# Designing a minibinder for a hemerythrin-like protein

The target is a hemerythrin-like domain-containing protein from Holophagaceae.

Target sequence: MLIQWSPKFATGNALVDRQHQALFEAVNAFDENLEAGMSRERLDETLDFLARYVQEHFSTEEFLMLGAGFPGLARHKQEHDRLIARVKFIRDLRDQDPALVPAEGLARFLGDWLQSHILGWDLALFDHLRTHPQPGAPQ

Starting binder sequence: ESEEELDMTIEELIKELFSSKHGVSKKAIKRLYKLLKELLDEDPDGDDDWWYKFLKETLTRLAKLVEEDNEEEEEEEEQ

Here is the predicted structure of the unmutated complex.
Amino acid sequence: MLIQWSPKFATGNALVDRQHQALFEAVNAFDENLEAGMSRERLDETLDFLARYVQEHFSTEEFLMLGAGFPGLARHKQEHDRLIARVKFIRDLRDQDPALVPAEGLARFLGDWLQSHILGWDLALFDHLRTHPQPGAPQ
Amino acid sequence: ESEEELDMTIEELIKELFSSKHGVSKKAIKRLYKLLKELLDEDPDGDDDWWYKFLKETLTRLAKLVEEDNEEEEEEEEQ
Repeated sequence: MLIQWSPKFATGNALVDRQHQALFEAVNAFDENLEAGMSRERLDETLDFLARYVQEHFSTEEFLMLGAGFPGLARHKQEHDRLIARVKFIRDLRDQDPALVPAEGLARFLGDWLQSHILGWDLALFDHLRTHPQPGAPQ
Repeated sequence: ESEEELDMTIEELIKELFSSKHGVSKKAIKRLYKLLKELLDEDPDGDDDWWYKFLKETLTRLAKLVEEDNEEEEEEEEQ
């Protein structure tokens, strides 16, 4: 198991926390496929699933930030867009020539990115929301 | 912001890198190298980042292949 979910990653938002756990599972599955020597087609399916699920998850967070009027939305979204572009580049390399894909380092990169993003960006988002309540906003 | 513009331009040039029907674009490789250097000059912690190391290594491989092709064409024309 490359990365292990624990309560330190919990944002306190049940949907976001469930999505984070599903992403941990997807990264671990991708790593297990690489280590097990499973077929290239299976590895490609796992990468494509991860890419789609990450994009859906980022849309969820961006929707929450927009609804809360979070002043850091643009910078947080920039981090999301940067990962999306990097994953797309790796998928484009795969489509050009599968030998160009950096299989050994890729799962670790995704796992490290996910853990750092949650701890540094997502926890800060929800901490901000807890410490800056907006009692009159929906009126 | 120039850093935000650099990120957007890098993403667009990556798409151009693989859009050529005749192989990898040398112009796009050179522009990516330049933009990556400018980005890393503004963020020196990026030199230790796995992604930027991977990107530099990949662009170096592609640049070498393109330069080898140019050298072969020049030699044929001289003969």

All structures and binding effects described here are predicted by computation, and none has been measured.

## Binder helices 2 and 4 and the target's hydrophobic patch

What does L17->M/F54->Y, in helices 2 and 4, do to the starting binder?

Result: Predicted affinity falls sharply. Binder L17 only grazes target F89, whereas F54 rests against target F89, L93 and P102. The mutant cannot be placed reliably. Burying tyrosine's hydroxyl among nonpolar groups may be costly, although M17 could also contribute. The starting binder remains the reference, the design on which mutants are built and judged.

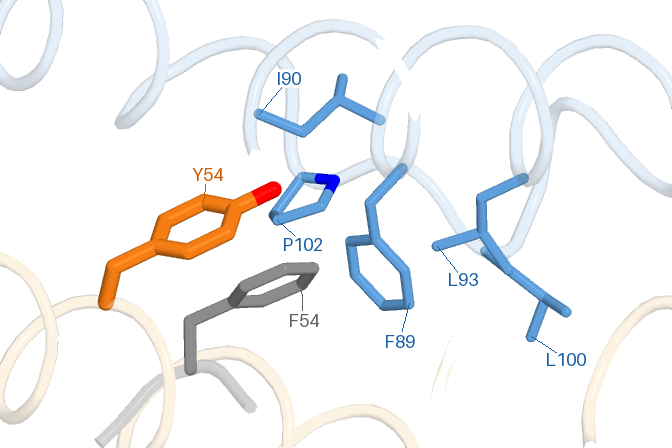
F54->Y near target F89, L93 and P102, with the old side chain gray, the new one orange and target residues blue. Dashes in these pictures mark polar contacts in a single prediction; the text goes by what most predictions agree on, which may be fewer bonds.

How does K15->G/W50->K, in the same two helices, fare?

Result: The modelled interface improves greatly, and this mutant becomes the reference. Binder position 15 gives up a marginal contact with target K88. Where W50 lay on target P102, G105, L106 and F109, K50 lies along R108, F109 and D112. Lysine's hydrocarbon stem and charged tip plausibly suit this partly polar surface. The binder also shifts, and its F54 leaves target F89 and gains V101 and G105. Neither replacement can be credited alone.

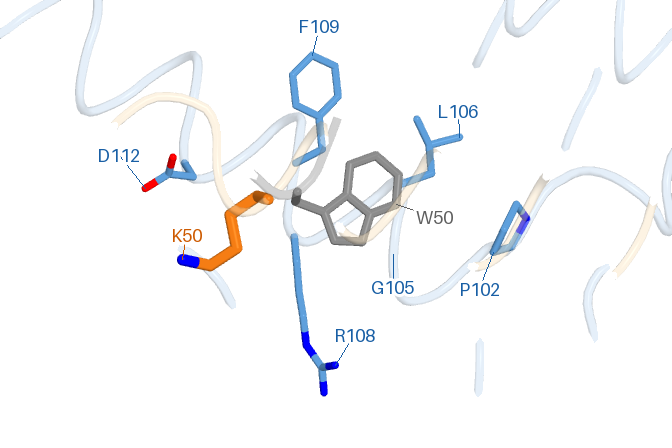
W50->K with target P102, G105, L106, R108, F109 and D112.

What follows from E4->R/F54->L, in helices 1 and 4?

Result: This mutant is a much poorer predicted binder, so the reference stands. Binder E4 has no lasting contact, but F54 nestles among target I90, L93, V101, P102, G105 and L106. No dependable pose emerges, perhaps because leucine cannot fill the space of the flat ring.

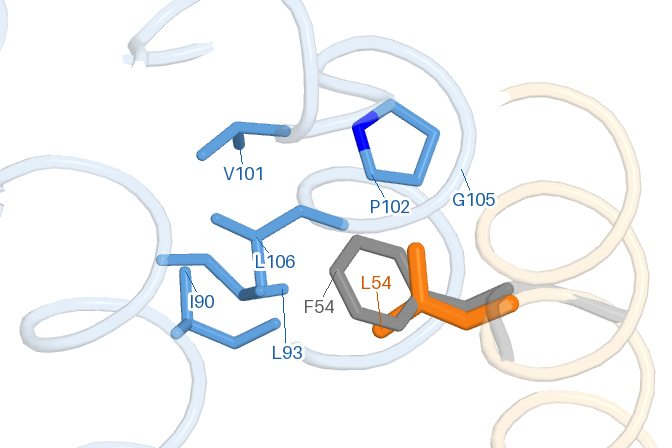
F54->L amid target I90, L93, V101, P102, G105 and L106.

## Around the ends of helix 4

What happens with D48->L/L62->V, in the loop before helix 4 and far along that helix?

Result: The pair is predicted to destabilize the complex severely and is dropped. Binder D48 forms salt bridges with target R82 and R86, while L48 makes no lasting contact. V62 still touches target L100, as L62 did. Lost charge pairing is the likelier cause, even though binder K50 gains a salt bridge to target D112.

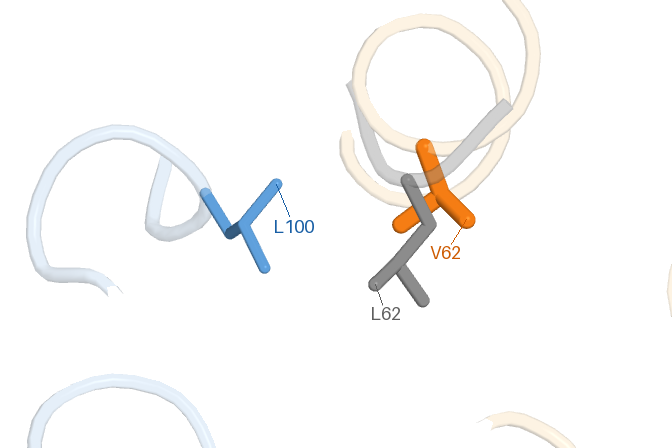
L62->V beside target L100.

How does the complex respond to I14->A/D47->P, in helix 2 and that same loop?

Result: Predicted affinity rises, making this mutant the reference. Binder A14 keeps the contact I14 had with target F89, and position 47 engages the target neither before nor after. Binder E11 now lies against target A85 and forms a salt bridge with R86, while a few contacts go, including binder D48's bridge to target R82. The smaller alanine may let helix 2 settle differently, or proline may stiffen the loop.

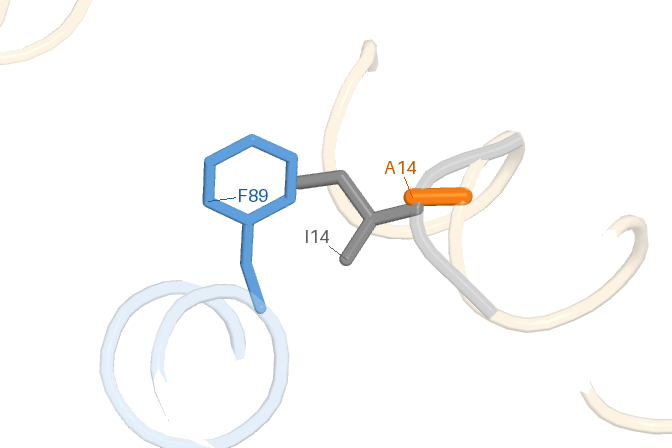
I14->A beside target F89, with the old binder overlaid on the new pose.

## Polar contacts and the aromatic residues beside them

What is the effect of G15->E/R61->Q, in helices 2 and 4?

Result: The modelled interface deteriorates markedly, and the reference is kept. Binder R61 hydrogen-bonds to the backbone of target A99 and V101 and leans on L100 and P102. The shorter Q61 touches A99 and L100 without those bonds. E15 loses glycine's faint contact with target K88 and D92, and binder E11 parts from target R86 and F89. Either site could be responsible.

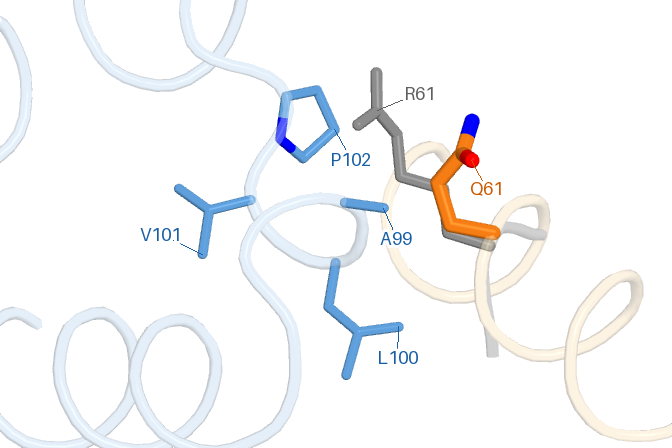
R61->Q with target A99, L100, V101 and P102.

What about K50->Y/W51->M, at neighboring positions in helix 4?

Result: Predicted affinity decreases steeply, and neither replacement is retained. In the reference, K50 meets target R108, F109 and D112, and W51 spans target R86, F89, I90 and F109. The mutant has no trustworthy placement. Methionine probably cannot cover as much surface as tryptophan's double ring.

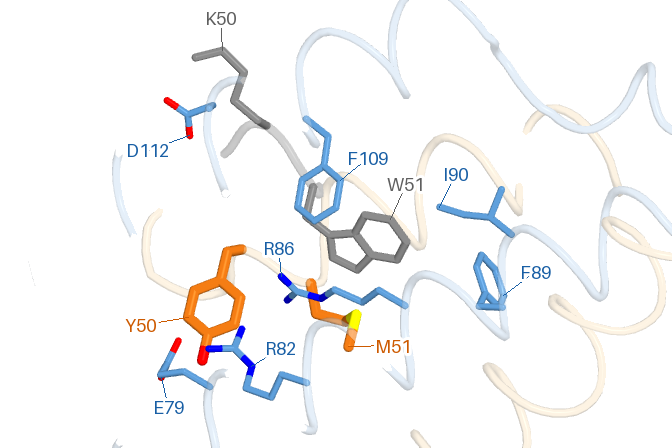
K50->Y/W51->M overlaid on the reference pose, near target R86, F89, I90, F109 and D112.

Within helix 2, how does G15->R/F18->Y compare?

Result: It is a far poorer predicted binder and is set aside. R15 finds no stable partner, and the ring at binder position 18 moves from target Q96 to D92. Binder E11 again loses target R86 and F89, while binder E3 and D7 pair with R86 instead. This suggests a less favorable seating of helix 2.

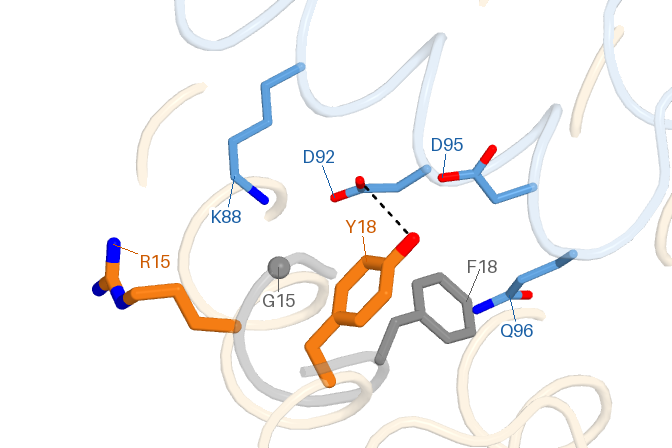
G15->R/F18->Y near target K88, D92, D95 and Q96.

Where does E11->A/R61->K, in helices 2 and 4, lead?

Result: Predicted affinity falls a long way, leaving the reference unchanged. A11 retains target A85 but lacks glutamate's contact with F89 and its salt bridge to R86. K61 touches target L100, V101 and P102 without the backbone hydrogen bonds. Positive charge alone apparently does not reproduce arginine's branched group of hydrogen-bond donors.

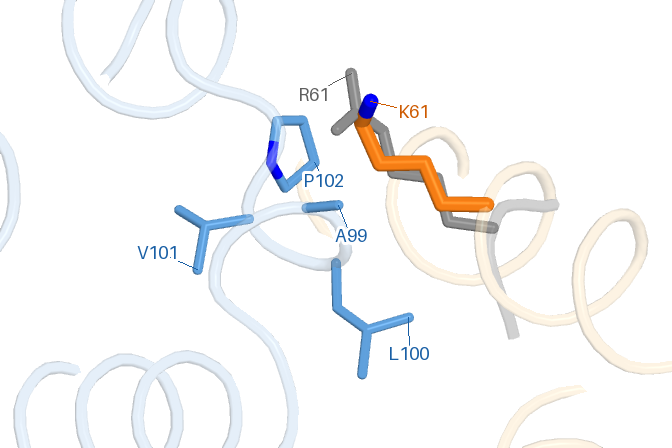
R61->K next to target A99, L100, V101 and P102.

And if two of those replacements are paired as G15->R/R61->K?

Result: The combination is predicted to destabilize the complex strongly and is not adopted. K61 again lacks the bonds to target A99 and V101, and R15 holds no contact. Binder E11 loses target R86 and F89, as in each mutant that enlarges G15, so glycine may help position this helix.

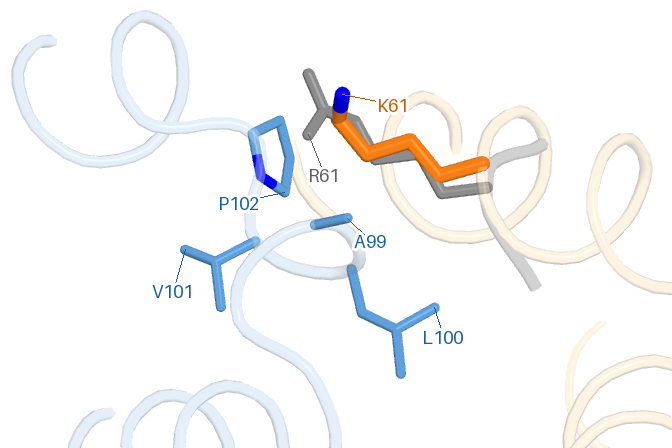
R61->K against the target stretch from A99 to P102.

What comes of F18->Y/W51->M, in helices 2 and 4?

Result: The modelled interface deteriorates badly, and the reference stays. No reliable pose shows what becomes of binder F18's contact with target Q96, or of W51's contacts around target F89 and F109. Loss of tryptophan is a reasonable suspect, but Y18 has also appeared in another poorer mutant.

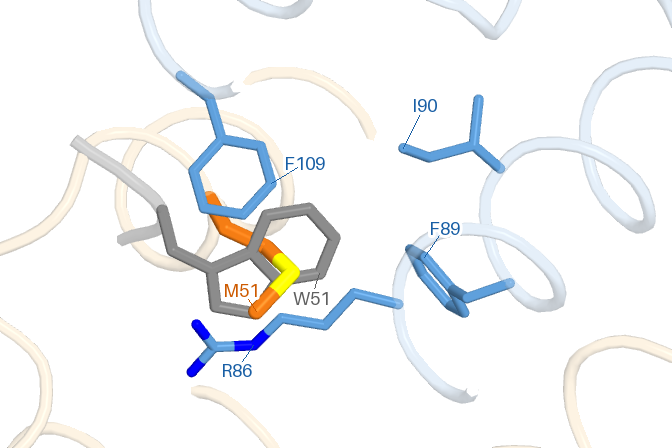
W51->M overlaid on the reference pose, with target R86, F89, I90 and F109.

## The edge at target Q96 and L100

How does V24->L/E57->Q, in the loop after helix 2 and in helix 4, turn out?

Result: Predicted affinity decreases greatly, so the pair is discarded. Binder position 24 still touches target Q96, adding a backbone hydrogen bond, and position 57 still touches target P102. However, binder G23 and S25 lose their backbone bonds to Q96, and binder L32 leaves target F89. The larger leucine may reshape the loop, though the contacts do not clearly explain so large a drop.

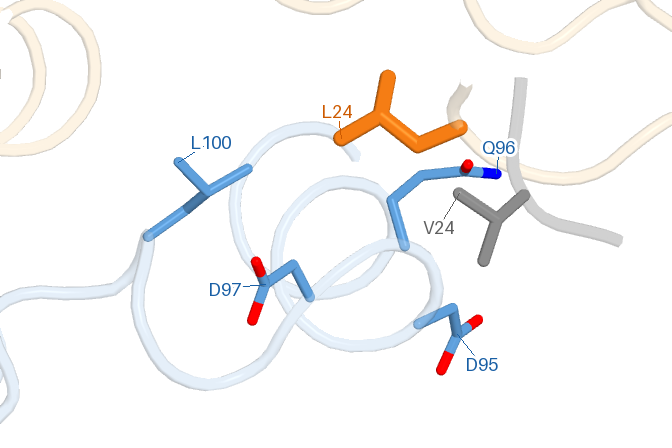
V24->L near target D95, Q96, D97 and L100.

What does R61->Q/L65->D do in helix 4?

Result: It gives a much poorer predicted binder, and the reference holds. Both original side chains rest on target L100, and the mutant's position is uncertain. Aspartate would put a charge against that leucine, probably compounding the loss of arginine's hydrogen bonds.

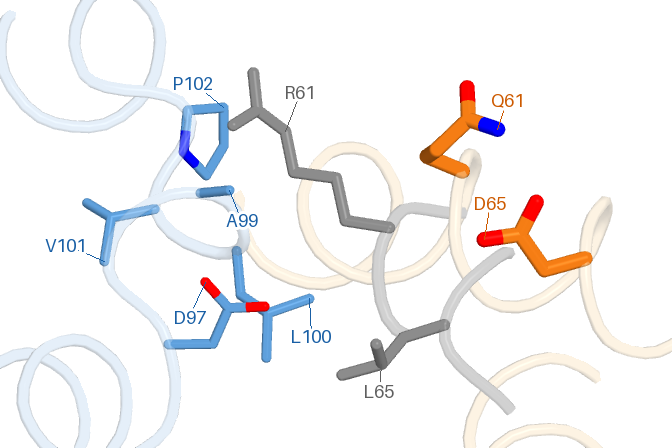
R61->Q/L65->D with target D97, A99, L100, V101 and P102.

## The surface around target F89 and F109

How is binding affected by G23->S/W51->F, in the loop after helix 2 and in helix 4?

Result: Predicted affinity falls heavily, and the mutant is left behind. It has no convincing pose. Phenylalanine is aromatic but may be too small for W51's site between target R86, F89, I90 and F109. Serine could also disturb the loop shape that lets binder G23 bond to target Q96.

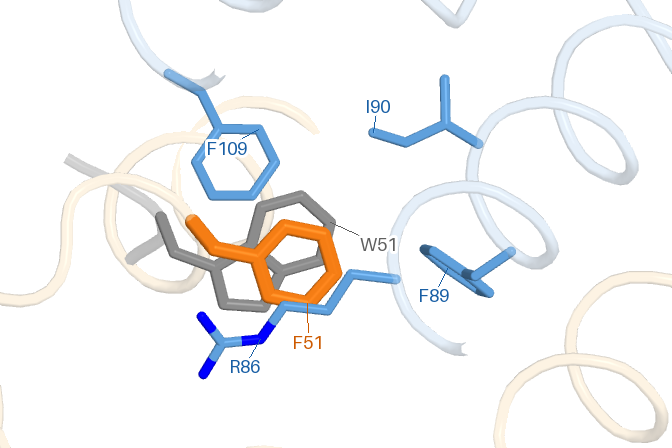
W51->F among target R86, F89, I90 and F109.

What if helix 4 carries K50->F/W51->V?

Result: The modelled interface deteriorates drastically, and the reference is retained. The binder cannot be located with confidence. Valine is short and favors helices poorly, and a ring at binder position 50 does not appear to make up for W51's reach from target R86 to F109.

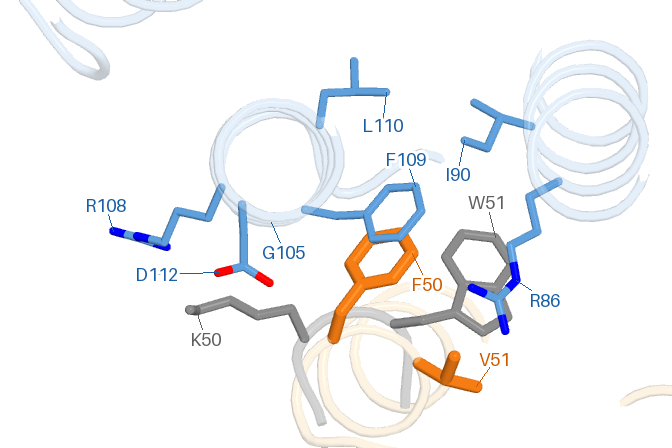
K50->F/W51->V overlaid on the reference pose, near target R86, I90, R108, F109 and D112.

How does K50->I/L55->S, also in helix 4, perform?

Result: These replacements are predicted to destabilize the complex greatly and are not kept. No credible pose is found, even with W51 intact. Small, polar serine would likely forfeit binder L55's hydrophobic contact with target F89, and isoleucine offers no positive charge near target D112.

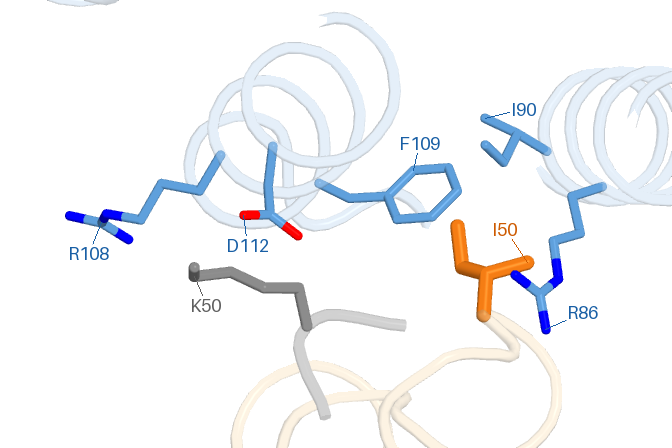
K50->I overlaid on the reference pose, near target R108, F109 and D112.

## The interface as a whole

The best design carries I14->A/K15->G/D47->P/W50->K and is a far better predicted binder than the start, with a confidently modelled interface.

Final sequence: ESEEELDMTIEELAGELFSSKHGVSKKAIKRLYKLLKELLDEDPDGPDDKWYKFLKETLTRLAKLVEEDNEEEEEEEEQ

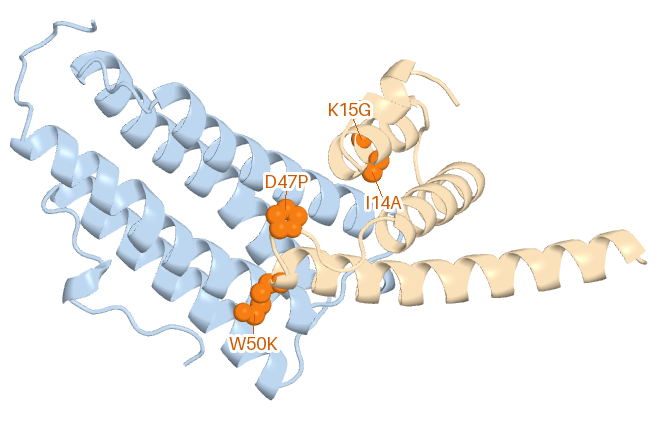
The final complex, with the target pale blue, the binder pale orange and side chains that differ from the start as orange spheres.

Because replacements come in pairs, preferences at single positions are inferences. The predictions favor a hydrophobic face on binder helix 4: W51 across target R86, F89, I90 and F109, and F54 against target I90, P102, G105 and L106. Binder leucines extend it, with L55 on target F89, and L62 and L65 on target L100.

Around that face, they favor polar partners: binder E11 for target R86, lysine at 50 near target D112, arginine at 61 for the backbone of target A99 and V101, and a loop presenting the G23 and S25 backbone to target Q96. Small residues at binder positions 14 and 15, and proline at 47, accompany the gains.

The predictions argue against shrinking binder W51 or F54, making positions 54, 55 or 65 more polar, removing the acid at 11 or 48, or enlarging G15. Even conservative replacements such as R61->K and V24->L appear in much poorer predicted binders, where hydrogen bonds involving the backbone are lost.